This is a seminar on binders for the macrophage migration inhibitory factor homolog from Lineus longissimus.

Target sequence: MPVLTIKTNVEASKIPEGFKEETVALLSEILKEAQEGVFVIVDFNPDTTFGGEHNPCALCALESVGMFQTSHVPPEEIERVLGPHLCSKLGLEMDRMSILYNGRLLESNGKNNHKFSGNFGVS

Starting binder: MSDEEDREKVARFILEKAREYGFDPDSVYVKADPELGYYFVRFTHRDDPDLILIMPIRIKTAKNRKKLVKKIKRMFKLAEAVFEALED

The two are predicted to dock like this:
Amino acid sequence: MPVLTIKTNVEASKIPEGFKEETVALLSEILKEAQEGVFVIVDFNPDTTFGGEHNPCALCALESVGMFQTSHVPPEEIERVLGPHLCSKLGLEMDRMSILYNGRLLESNGKNNHKFSGNFGVS
Amino acid sequence: MSDEEDREKVARFILEKAREYGFDPDSVYVKADPELGYYFVRFTHRDDPDLILIMPIRIKTAKNRKKLVKKIKRMFKLAEAVFEALED
């Protein structure tokens, strides 16, 4: 069940209609997952920074248990498709966005009480 | 061909800087994508090979050594912060 979380300072009014649906379809194709099992979350915070700067930015995480074992698609190949798509739709420069690829197995995640909740852009 | 050699030199420079900032050389990988116009710097978490962070650097930015060094410094500090946030 892939989940893409997008933490950004890009306002919802600037995000094209249908962005989540288009992104779900793209991830479904890349990861070979049914669209119904793919989720996209946009977490808006106007104070989001990247490298200490407040210009438009995003810090993303693509989380899918066993992703590197089942899809056989290396993160670089996902990035080459997903990165330009997100930047085009959100109005971002590619070097103002990063993507964390988390393919950890469920047992590892359950034992490690870690969360994708970091404060990005600490100067 | 000359451009390809330059991109390989930039990739090596980024990897040398990784060591300077305390990253294990085996945990950092750099791939140029000239069609997109970026270097993709991959960071693999030290203790978890299924945690991978990718941070791009614009090839045009890398042509300016001063800008490249500044981008590298910020990129490695951000990567360290992202991985530390996942540990805590």
């Amino acid at each position: 069940m892939p989940v893409l979380t997008i933490k950004t300072n890009v306002e919802a009014s600037k995000i094209p209609e249908g962005f989540k649906e288009e992104t779900v379809a793209l991830l479904s194709e890349i990861l070979k997952e049914a669209q119904e099992g793919v989720f996209v979350i946009v977490d808006f915070n106007p104070d989001t920074t990247f490298g200490g700067e407040h210009n438009p930015c995003a810090l993303c995480a693509l989380e899918s248990v066993g992703m590197f074992q089942t899809s056989h698609v290396p993160p670089e190949e996902i990035e080459r498709v997903l990165g330009p798509h997100l930047c085009s739709k959100l109005g971002l420069e590619m070097d103002r966005m990063s993507i964390l690829y988390n393919g950890r197995l469920l047992e590892s995640n359950g034992k490690n009480n870690h969360k994708f909740s970091g404060n990005f852009g600490v100067s | 061909m000359s451009d390809e050699e330059d991109r390989e030199k930039v990739a090596r420079f980024i990897l040398e800087k990784a060591r300077e900032y305390g990253f294990d050389p085996d945990s950092v990988y750099v791939k140029a994508d000239p069609e997109l116009g970026y270097y993709f710097v991959r960071f693999t978490h030290r203790d978890d090979p299924d945690l991978i962070l990718i941070m791009p650097i614009r090839i045009k930015t890398a042509k300016n050594r001063k800008k490249l060094v500044k981008k590298i410094k910020r990129m490695f500090k951000l990567a360290e912060a992202v991985f530390e946030a996942l540990e805590d």

Structures and outcomes alike are computed, not measured: each effect on binding is a call made from how a structure prediction model rates the modelled interface.

## Mutant 1: D48W/D50T/I54T

The first mutant puts D48W/D50T/I54T into the starting design, and it is predicted to impair binding. In the template, Asp48 sits in a loop of the binder and forms a salt bridge with the target's Arg104. Trp48 has no charge to offer, and it only grazes the target's Phe116. Asp50, in the same loop, lies against Phe68, Gly103 and Arg104; Thr50 keeps the first two and loses Arg104. On the third strand, Ile54 covers Pro75, Glu76, Glu79 and Tyr101, while the smaller, more polar Thr54 reaches only Glu79. The lost ion pair and the lost greasy surface both probably hurt, but the three mutations can't be separated here. The template stays as it was.

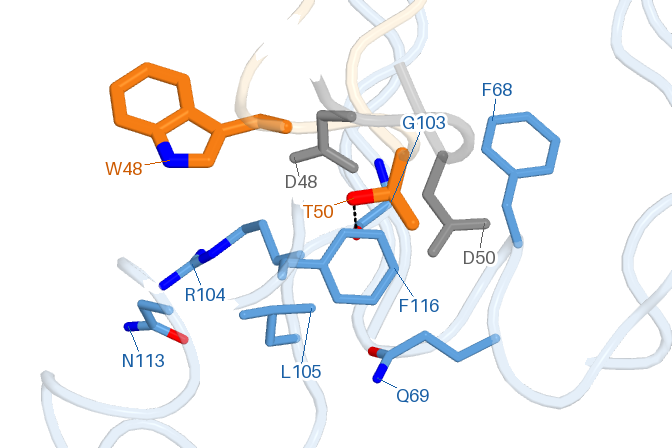
D48W and D50T near the target's Phe68, Gly103, Arg104 and Phe116, with the old side chains in gray, the new ones in orange and the target's residues in blue. Each close-up shows one of several predicted models, with close polar atoms joined by dashes; the description keeps to bonds found in a majority of the models.

## Mutant 2: Y29D

Y29D is a single change on the binder's first strand, and it is predicted to improve binding. Tyr29 makes only a marginal contact with the target's Glu76, and Asp29 makes no steady contact at all. So what does the mutation gain? Nearby, the binder's Lys31 now lies against Glu76, and Arg58 against Asp95. On the other side of the ledger, Arg42 loses its packing against Glu76, Arg74 its salt bridge with Glu53, and Leu86 its contact with Phe116. Those shifts are mixed, and the contacts don't really explain the result. Y29D is carried forward into the template.

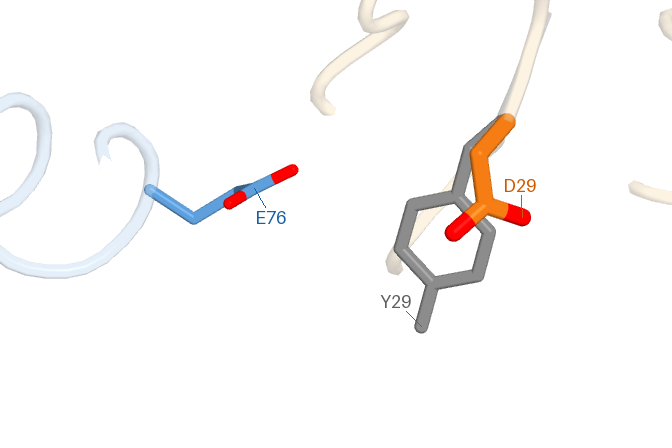
Y29D beside the target's Glu76.

## Mutant 3: S27T/M55Q/R74A

Next, S27T/M55Q/R74A goes in on top of Y29D, and the complex is predicted to be more stable. Residue 27 is in a loop and touches nothing on the target before or after. On the third strand, Met55 rests on the target's Ser98, and Gln55 touches it only lightly. On the third helix, Arg74 has a faint contact with Glu53, which Ala74 gives up.

The gains appear elsewhere. Val82 now packs against Leu59 and Leu100, and the backbone of Leu86 hydrogen-bonds to Lys115, although Lys71 loses its salt bridge with Asp95. A polar Gln beside a polar Ser is a reasonable match, but nothing here isolates it from the other two. All three mutations join the template.

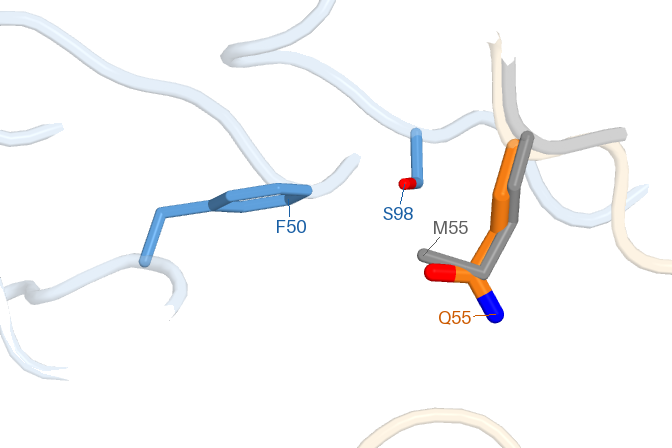
M55Q near the target's Phe50 and Ser98.

## Mutant 4: V82F

V82F, on the third helix, is predicted to destabilize the complex. In the template, Val82 fits against the target's Leu59 and Leu100. Phe82 keeps Leu100 and picks up Phe116 and Phe120, but it lets go of Leu59. So the ring finds plenty of greasy company and the prediction still falls. Perhaps it is simply too large for the place where valine sits. The template keeps Val82.

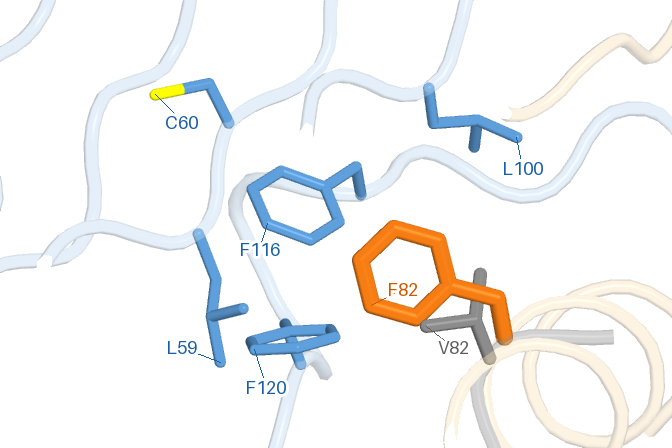
V82F among the target's Leu59, Leu100, Phe116 and Phe120.

## Mutant 5: K31V/R42E/D48H

With K31V/R42E/D48H, predicted affinity is lower. In the template, Lys31 and Arg42, on neighboring stretches of the binder's sheet, both form salt bridges with the target's Glu76, and Asp48 pairs with Arg104. Val31 merely brushes Arg80, Glu42 brings a like charge close to Glu76, and His48 has no steady contact. Leu51 also loses its hold on Arg104. Giving up the ion pairs made by Lys31 and Asp48 may account for part of the drop, but with three changes at once the shares are unknown. None of them is kept.

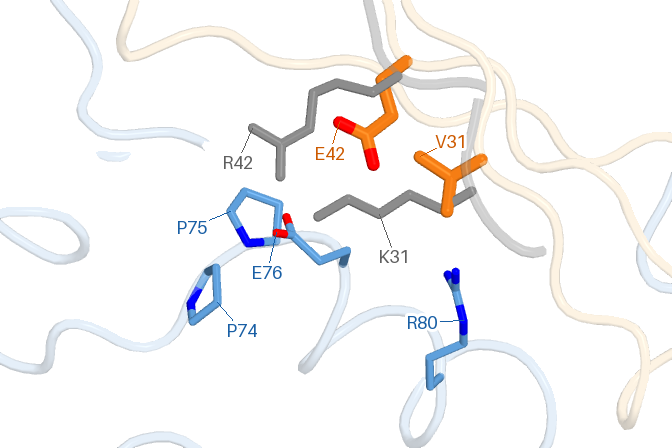
K31V and R42E around the target's Glu76 and Arg80.

## Mutant 6: D48P/Q55L/V82A

D48P/Q55L/V82A is predicted to impair binding by a large margin. Pro48 can't form the salt bridge that Asp48 makes with the target's Arg104, and it finds no other contact. Ala82 is too short to replace valine's packing on Leu59 and Leu100. Leu55 does rest on Ser98, where Gln55 had only a light touch. Meanwhile, Asp50 loses both its contact with Phe68 and its hydrogen bond to Gln69. The missing charge and the missing bulk are the likely culprits, in proportions this mutant can't reveal. The template is unchanged.

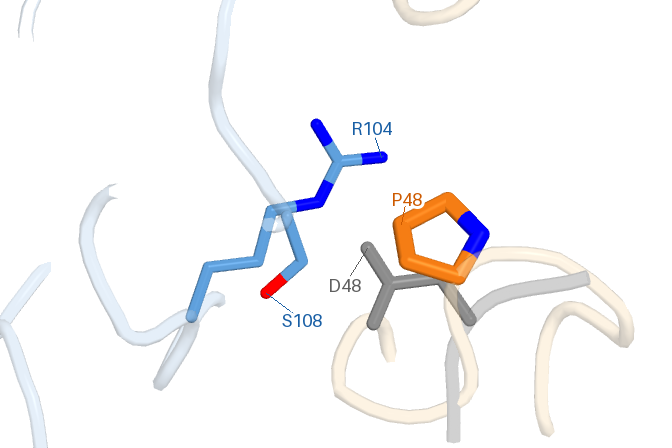
D48P near the target's Arg104 and Ser108.

## Mutant 7: L51Y/I52L/I54R

L51Y/I52L/I54R rewrites the middle of the third strand, and predicted affinity is far lower. This is a central stretch of the interface. Leu51 lies on the target's Asn102 and Arg104, Ile52 on Phe68 and Pro75, and Ile54 on Pro75, Glu76, Glu79 and Tyr101. The backbones of 52 and 54 also pair with those of Tyr101 and Ile99. In the mutant, the model can't place the three new residues with confidence, so there are no new contacts to interpret. A charged Arg in place of a greasy Ile is a plausible contributor, no more than that. The template stands.

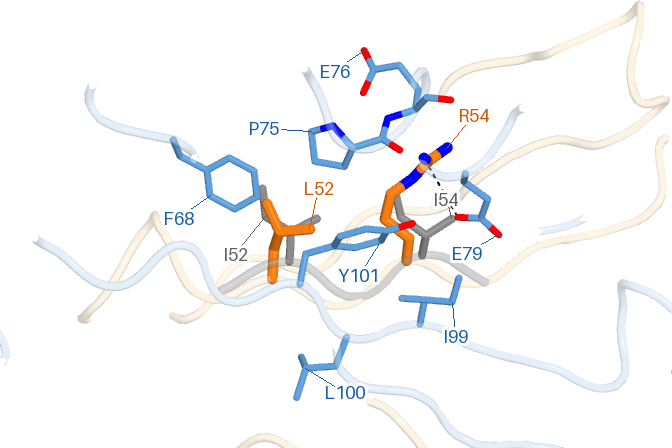
I52L and I54R near the target's Phe68, Pro75, Glu76, Glu79 and Tyr101.

## Mutant 8: P56H/L86Y/D88E

P56H/L86Y/D88E leaves predicted binding about where it was. At the end of the third strand, Pro56 rests on the target's Met94. His56 does the same, and its side chain adds hydrogen bonds to Glu79 and to the backbones of Met94 and Met97. Near the binder's C-terminus, Tyr86 gains a hydrogen bond to Glu63 but loses Leu86's contacts with Lys115 and Phe116. Glu88 drops the salt bridge that Asp88 makes with Lys115. New polar contacts and lost old ones may roughly cancel. With no gain to show, the mutant is set aside and the template continues.

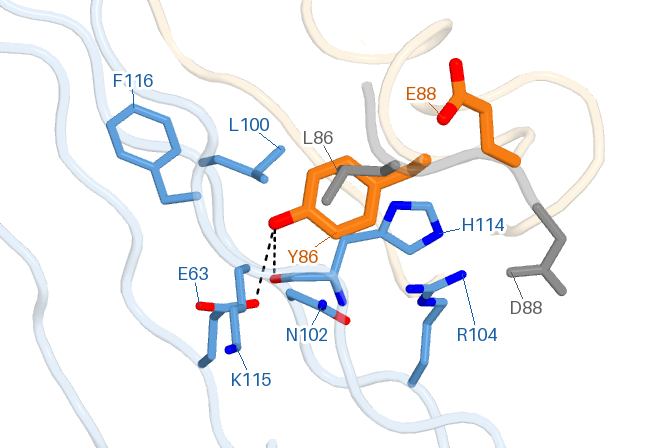
L86Y and D88E near the target's Glu63, Leu100, His114, Lys115 and Phe116.

## Mutant 9: D50F/L51Y/A85Y

Two neighbors on the sheet side and one helix residue change in D50F/L51Y/A85Y, which is predicted to destabilize the complex. Phe50 still covers the target's Phe68, Gly103 and Arg104 and keeps its backbone pairing with Gly103, but the hydrogen bond from Asp50 to Gln69 is gone. Tyr51 trades Arg104 for Leu100. Tyr85 finds Phe116, where Ala85 had only a slight contact with Asn119. Extra aromatic surface doesn't seem to pay for the lost polar contacts, though the three mutations remain entangled. The template holds.

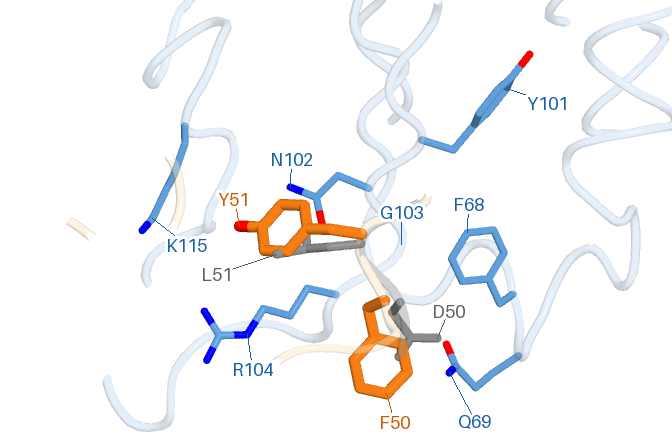
D50F and L51Y near the target's Phe68, Gln69, Asn102, Gly103 and Arg104.

## Mutant 10: L51Y

Now L51Y on its own: it is predicted to impair binding. Tyr51 keeps contact with the target's Asn102, adds a hydrogen bond to it, and reaches Leu100. What it loses is Arg104. Asp48 lets go of that same arginine too, losing both its packing and its salt bridge, and Val82 slips off Leu59. The likeliest cost is the weakened grip on Arg104, which the new hydrogen bond doesn't make up for. Leu51 stays in the template.

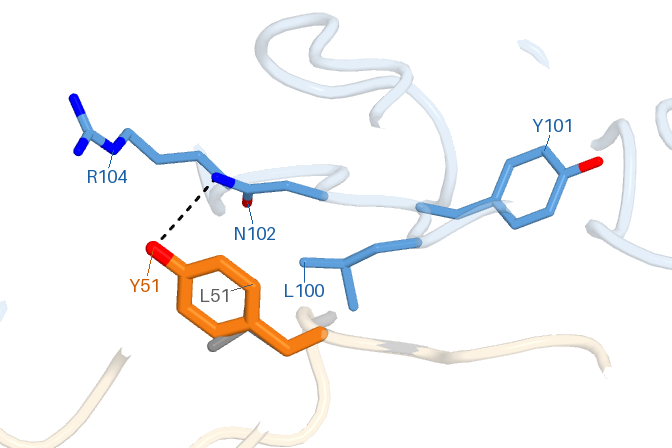
L51Y near the target's Leu100, Asn102 and Arg104.

## Mutant 11: P56R

P56R swaps the proline on the third strand for a long, charged side chain, and predicted affinity is lower. On paper the chemistry looks good, since Arg56 forms a salt bridge with the target's Glu79 and still packs on Met94. Around it, however, Lys31 loses its packing on Glu76, Leu36 its contact with Pro84, and Phe40 its contact with Met94. These losses may outweigh the new ion pair. Pro56 remains.

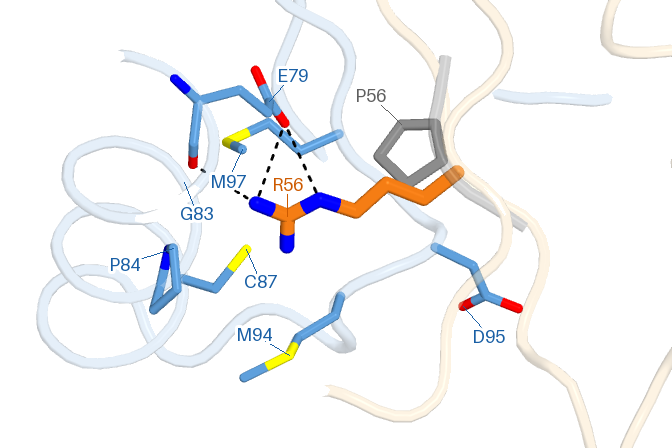
P56R near the target's Glu79, Met94 and Asp95.

## Mutant 12: R42E

R42E reverses a charge on the second strand, and the prediction is essentially unmoved. That is surprising at first, because Arg42 forms a salt bridge with the target's Glu76 and Glu42 sits close to it with the same charge. Leu36 also loses Arg80, and Ile54 loses Glu76. One possible reading is that Lys31, which also pairs with Glu76, makes Arg42 largely dispensable. The template keeps Arg42.

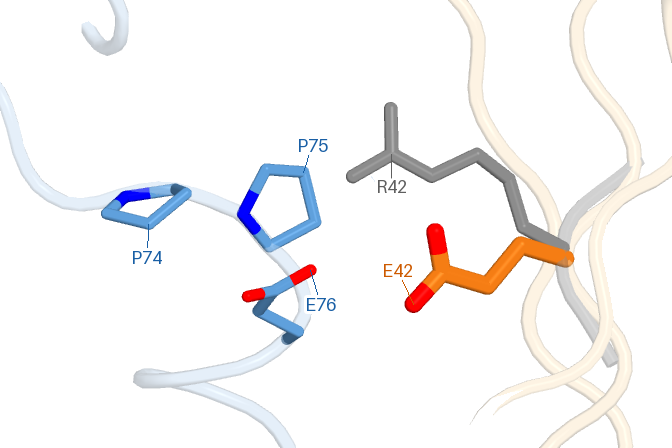
R42E near the target's Pro75 and Glu76.

## Mutant 13: E87Y

E87Y, close to the binder's C-terminus, is predicted to impair binding. In the template, the backbones of Leu86 and Glu87 both hydrogen-bond to the target's Lys115. With Tyr87, both bonds disappear and residue 87 has no steady contact left. The mutation also removes a negative charge from the neighborhood of a positive lysine, which may add to the loss. Glu87 stays.

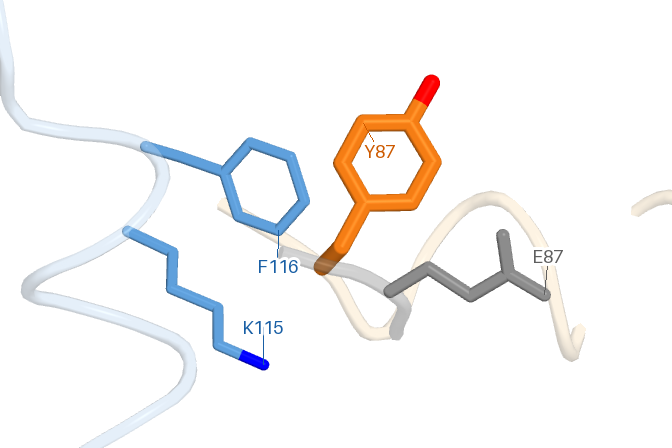
E87Y near the target's Lys115 and Phe116.

## Mutant 14: L51W

L51W brings a larger aromatic to position 51, and the complex is predicted to be less stable. Trp51 touches the target's Glu63, Leu100 and Asn102, but not Arg104. Its neighbors shift as well: Asp48 no longer packs on Arg104, while Asp50 leaves Phe68 and exchanges its backbone pairing with Gly103 for a backbone hydrogen bond to Asn102. As with tyrosine, losing Arg104 is a likely part of the cost. The template is still unchanged.

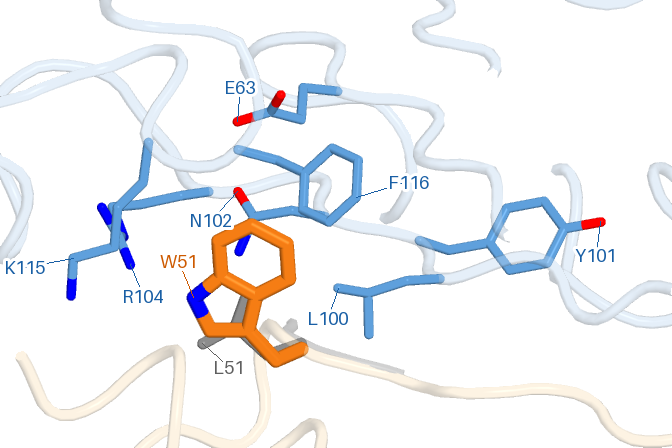
L51W near the target's Glu63, Leu100, Asn102 and Arg104.

## Mutant 15: L51F

L51F is predicted to impair binding severely. Phe51 holds on to the target's Asn102 and nothing else, so Arg104 is lost once more. Pro56 also comes away from Met94, and the backbone of Leu86 loses its hydrogen bond to Lys115. The lost Arg104 contact fits the pattern at this position, but it doesn't explain why phenylalanine fares worse than tyrosine or tryptophan. Leu51 is retained.

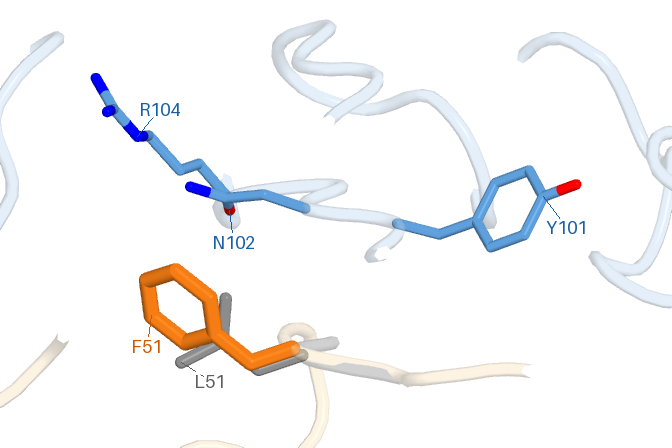
L51F near the target's Asn102 and Arg104.

## Mutant 16: L36E/D50L/I54M

For L36E/D50L/I54M, predicted affinity is lower. Leu36, in a loop, lies across the target's Arg80 and Pro84; Glu36 has no steady contact, even with an arginine nearby. Leu50 keeps the packing and backbone pairing of Asp50 but can't keep its hydrogen bond to Gln69. Met54 holds most of the old surface and loses Glu79. Swapping greasy for charged at 36 and charged for greasy at 50 probably works against both sites, though neither is tested alone. Nothing carries over.

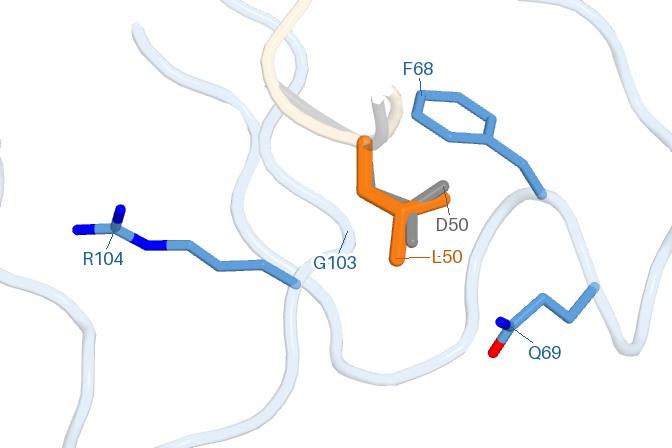
D50L near the target's Phe68, Gln69, Gly103 and Arg104.

## Mutant 17: I52V/Q55V/L78F

I52V/Q55V/L78F is predicted to destabilize the complex. Val52 keeps its contacts with the target's Phe68 and Pro75 and its backbone pairing with Tyr101, and Val55 touches Ser98 as lightly as Gln55 did. The clearer change is on the third helix, where Phe78 exchanges Phe50 for Ser98 while keeping Leu59. Lys31, Lys71 and Val82 each lose a contact too. The bulkier ring at 78 may disturb the helix packing, but the contacts leave this open. The template remains.

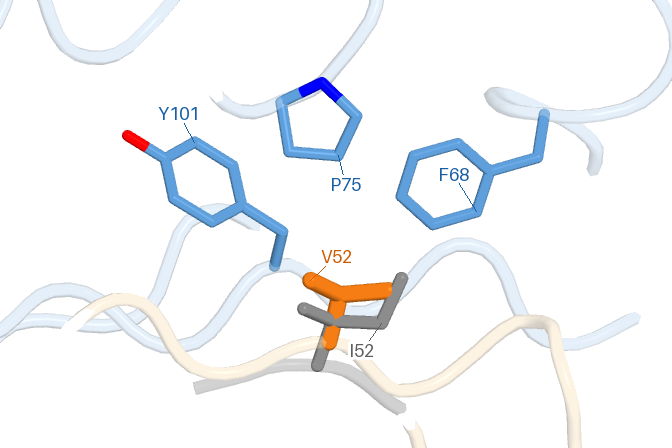
I52V near the target's Phe68, Pro75 and Tyr101.

## Mutant 18: F40H/I54F/E87Q

F40H/I54F/E87Q is also predicted to impair binding. On the second strand, Phe40 covers the target's Glu76, Glu79 and Met94, whereas His40 makes only slight contact with the last two. Phe54 keeps every contact of Ile54. Gln87 loses the backbone hydrogen bond to Lys115, and Leu36 comes away from Arg80 and Pro84. A smaller, more polar ring at 40 is probably a poorer partner for Met94, but its share of the drop isn't isolated.

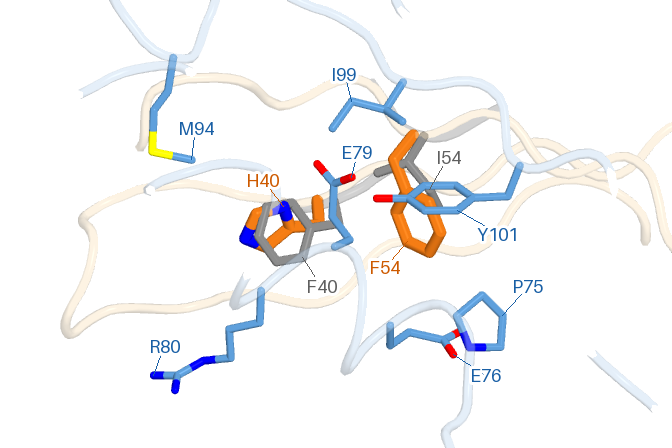
F40H and I54F near the target's Pro75, Glu76, Glu79, Met94 and Tyr101.

## The best design and what it teaches

The best design overall is therefore the template reached with mutant 3, carrying S27T/Y29D/M55Q/R74A. Its predicted affinity is far higher than that of the starting binder.

Final binder: MSDEEDREKVARFILEKAREYGFDPDTVDVKADPELGYYFVRFTHRDDPDLILIQPIRIKTAKNRKKLVKKIKAMFKLAEAVFEALED

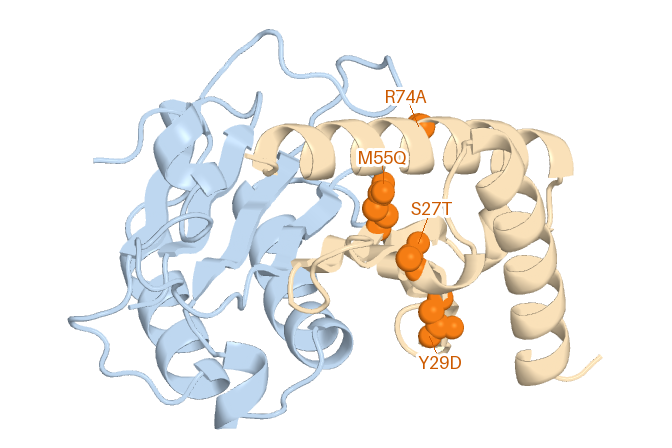
The whole final complex, with the target in pale blue, the binder in pale orange and the side chains that differ from the start as orange spheres.

So what does this target want from a binder, as far as the predictions go? Above all, they favor leaving the third strand and the loop before it alone. Position 51 gives the firmest lesson: leucine is preferred, and tyrosine, tryptophan and phenylalanine each fail alone, all losing the target's Arg104. Positions 52 and 54 hold greasy isoleucines against Pro75 and its neighbors. Every mutant that changes them scores worse, but always in company, so that advice is softer.

Next to them, the predictions favor an acid at 48, facing Arg104, and at 50, reaching Gln69. Here too, every replacement came with others. Greasy side chains look right at 36, near Arg80 and Pro84, and at 40, near Met94, with the same caution.

On the third helix, position 82 wants something mid-sized: phenylalanine alone is worse, and alanine appears in a much worse combination. Near the C-terminus, Glu87 is worth keeping beside Lys115. At 56, proline is preferred to arginine, even though arginine gains an ion pair.

Some positions are forgiving. Arg42 can even reverse its charge with little predicted effect. And the improvements came from positions with little or no direct contact in the template they changed, or, for M55Q, from a change that lightened a contact. Y29D helps alone, for reasons the contacts don't show; S27T, M55Q and R74A help as a group.

What to avoid, then, is adding bulk or new polar contacts at the core while loosening what already holds Arg104, Glu76 and Lys115. A new contact is not automatically a better interface.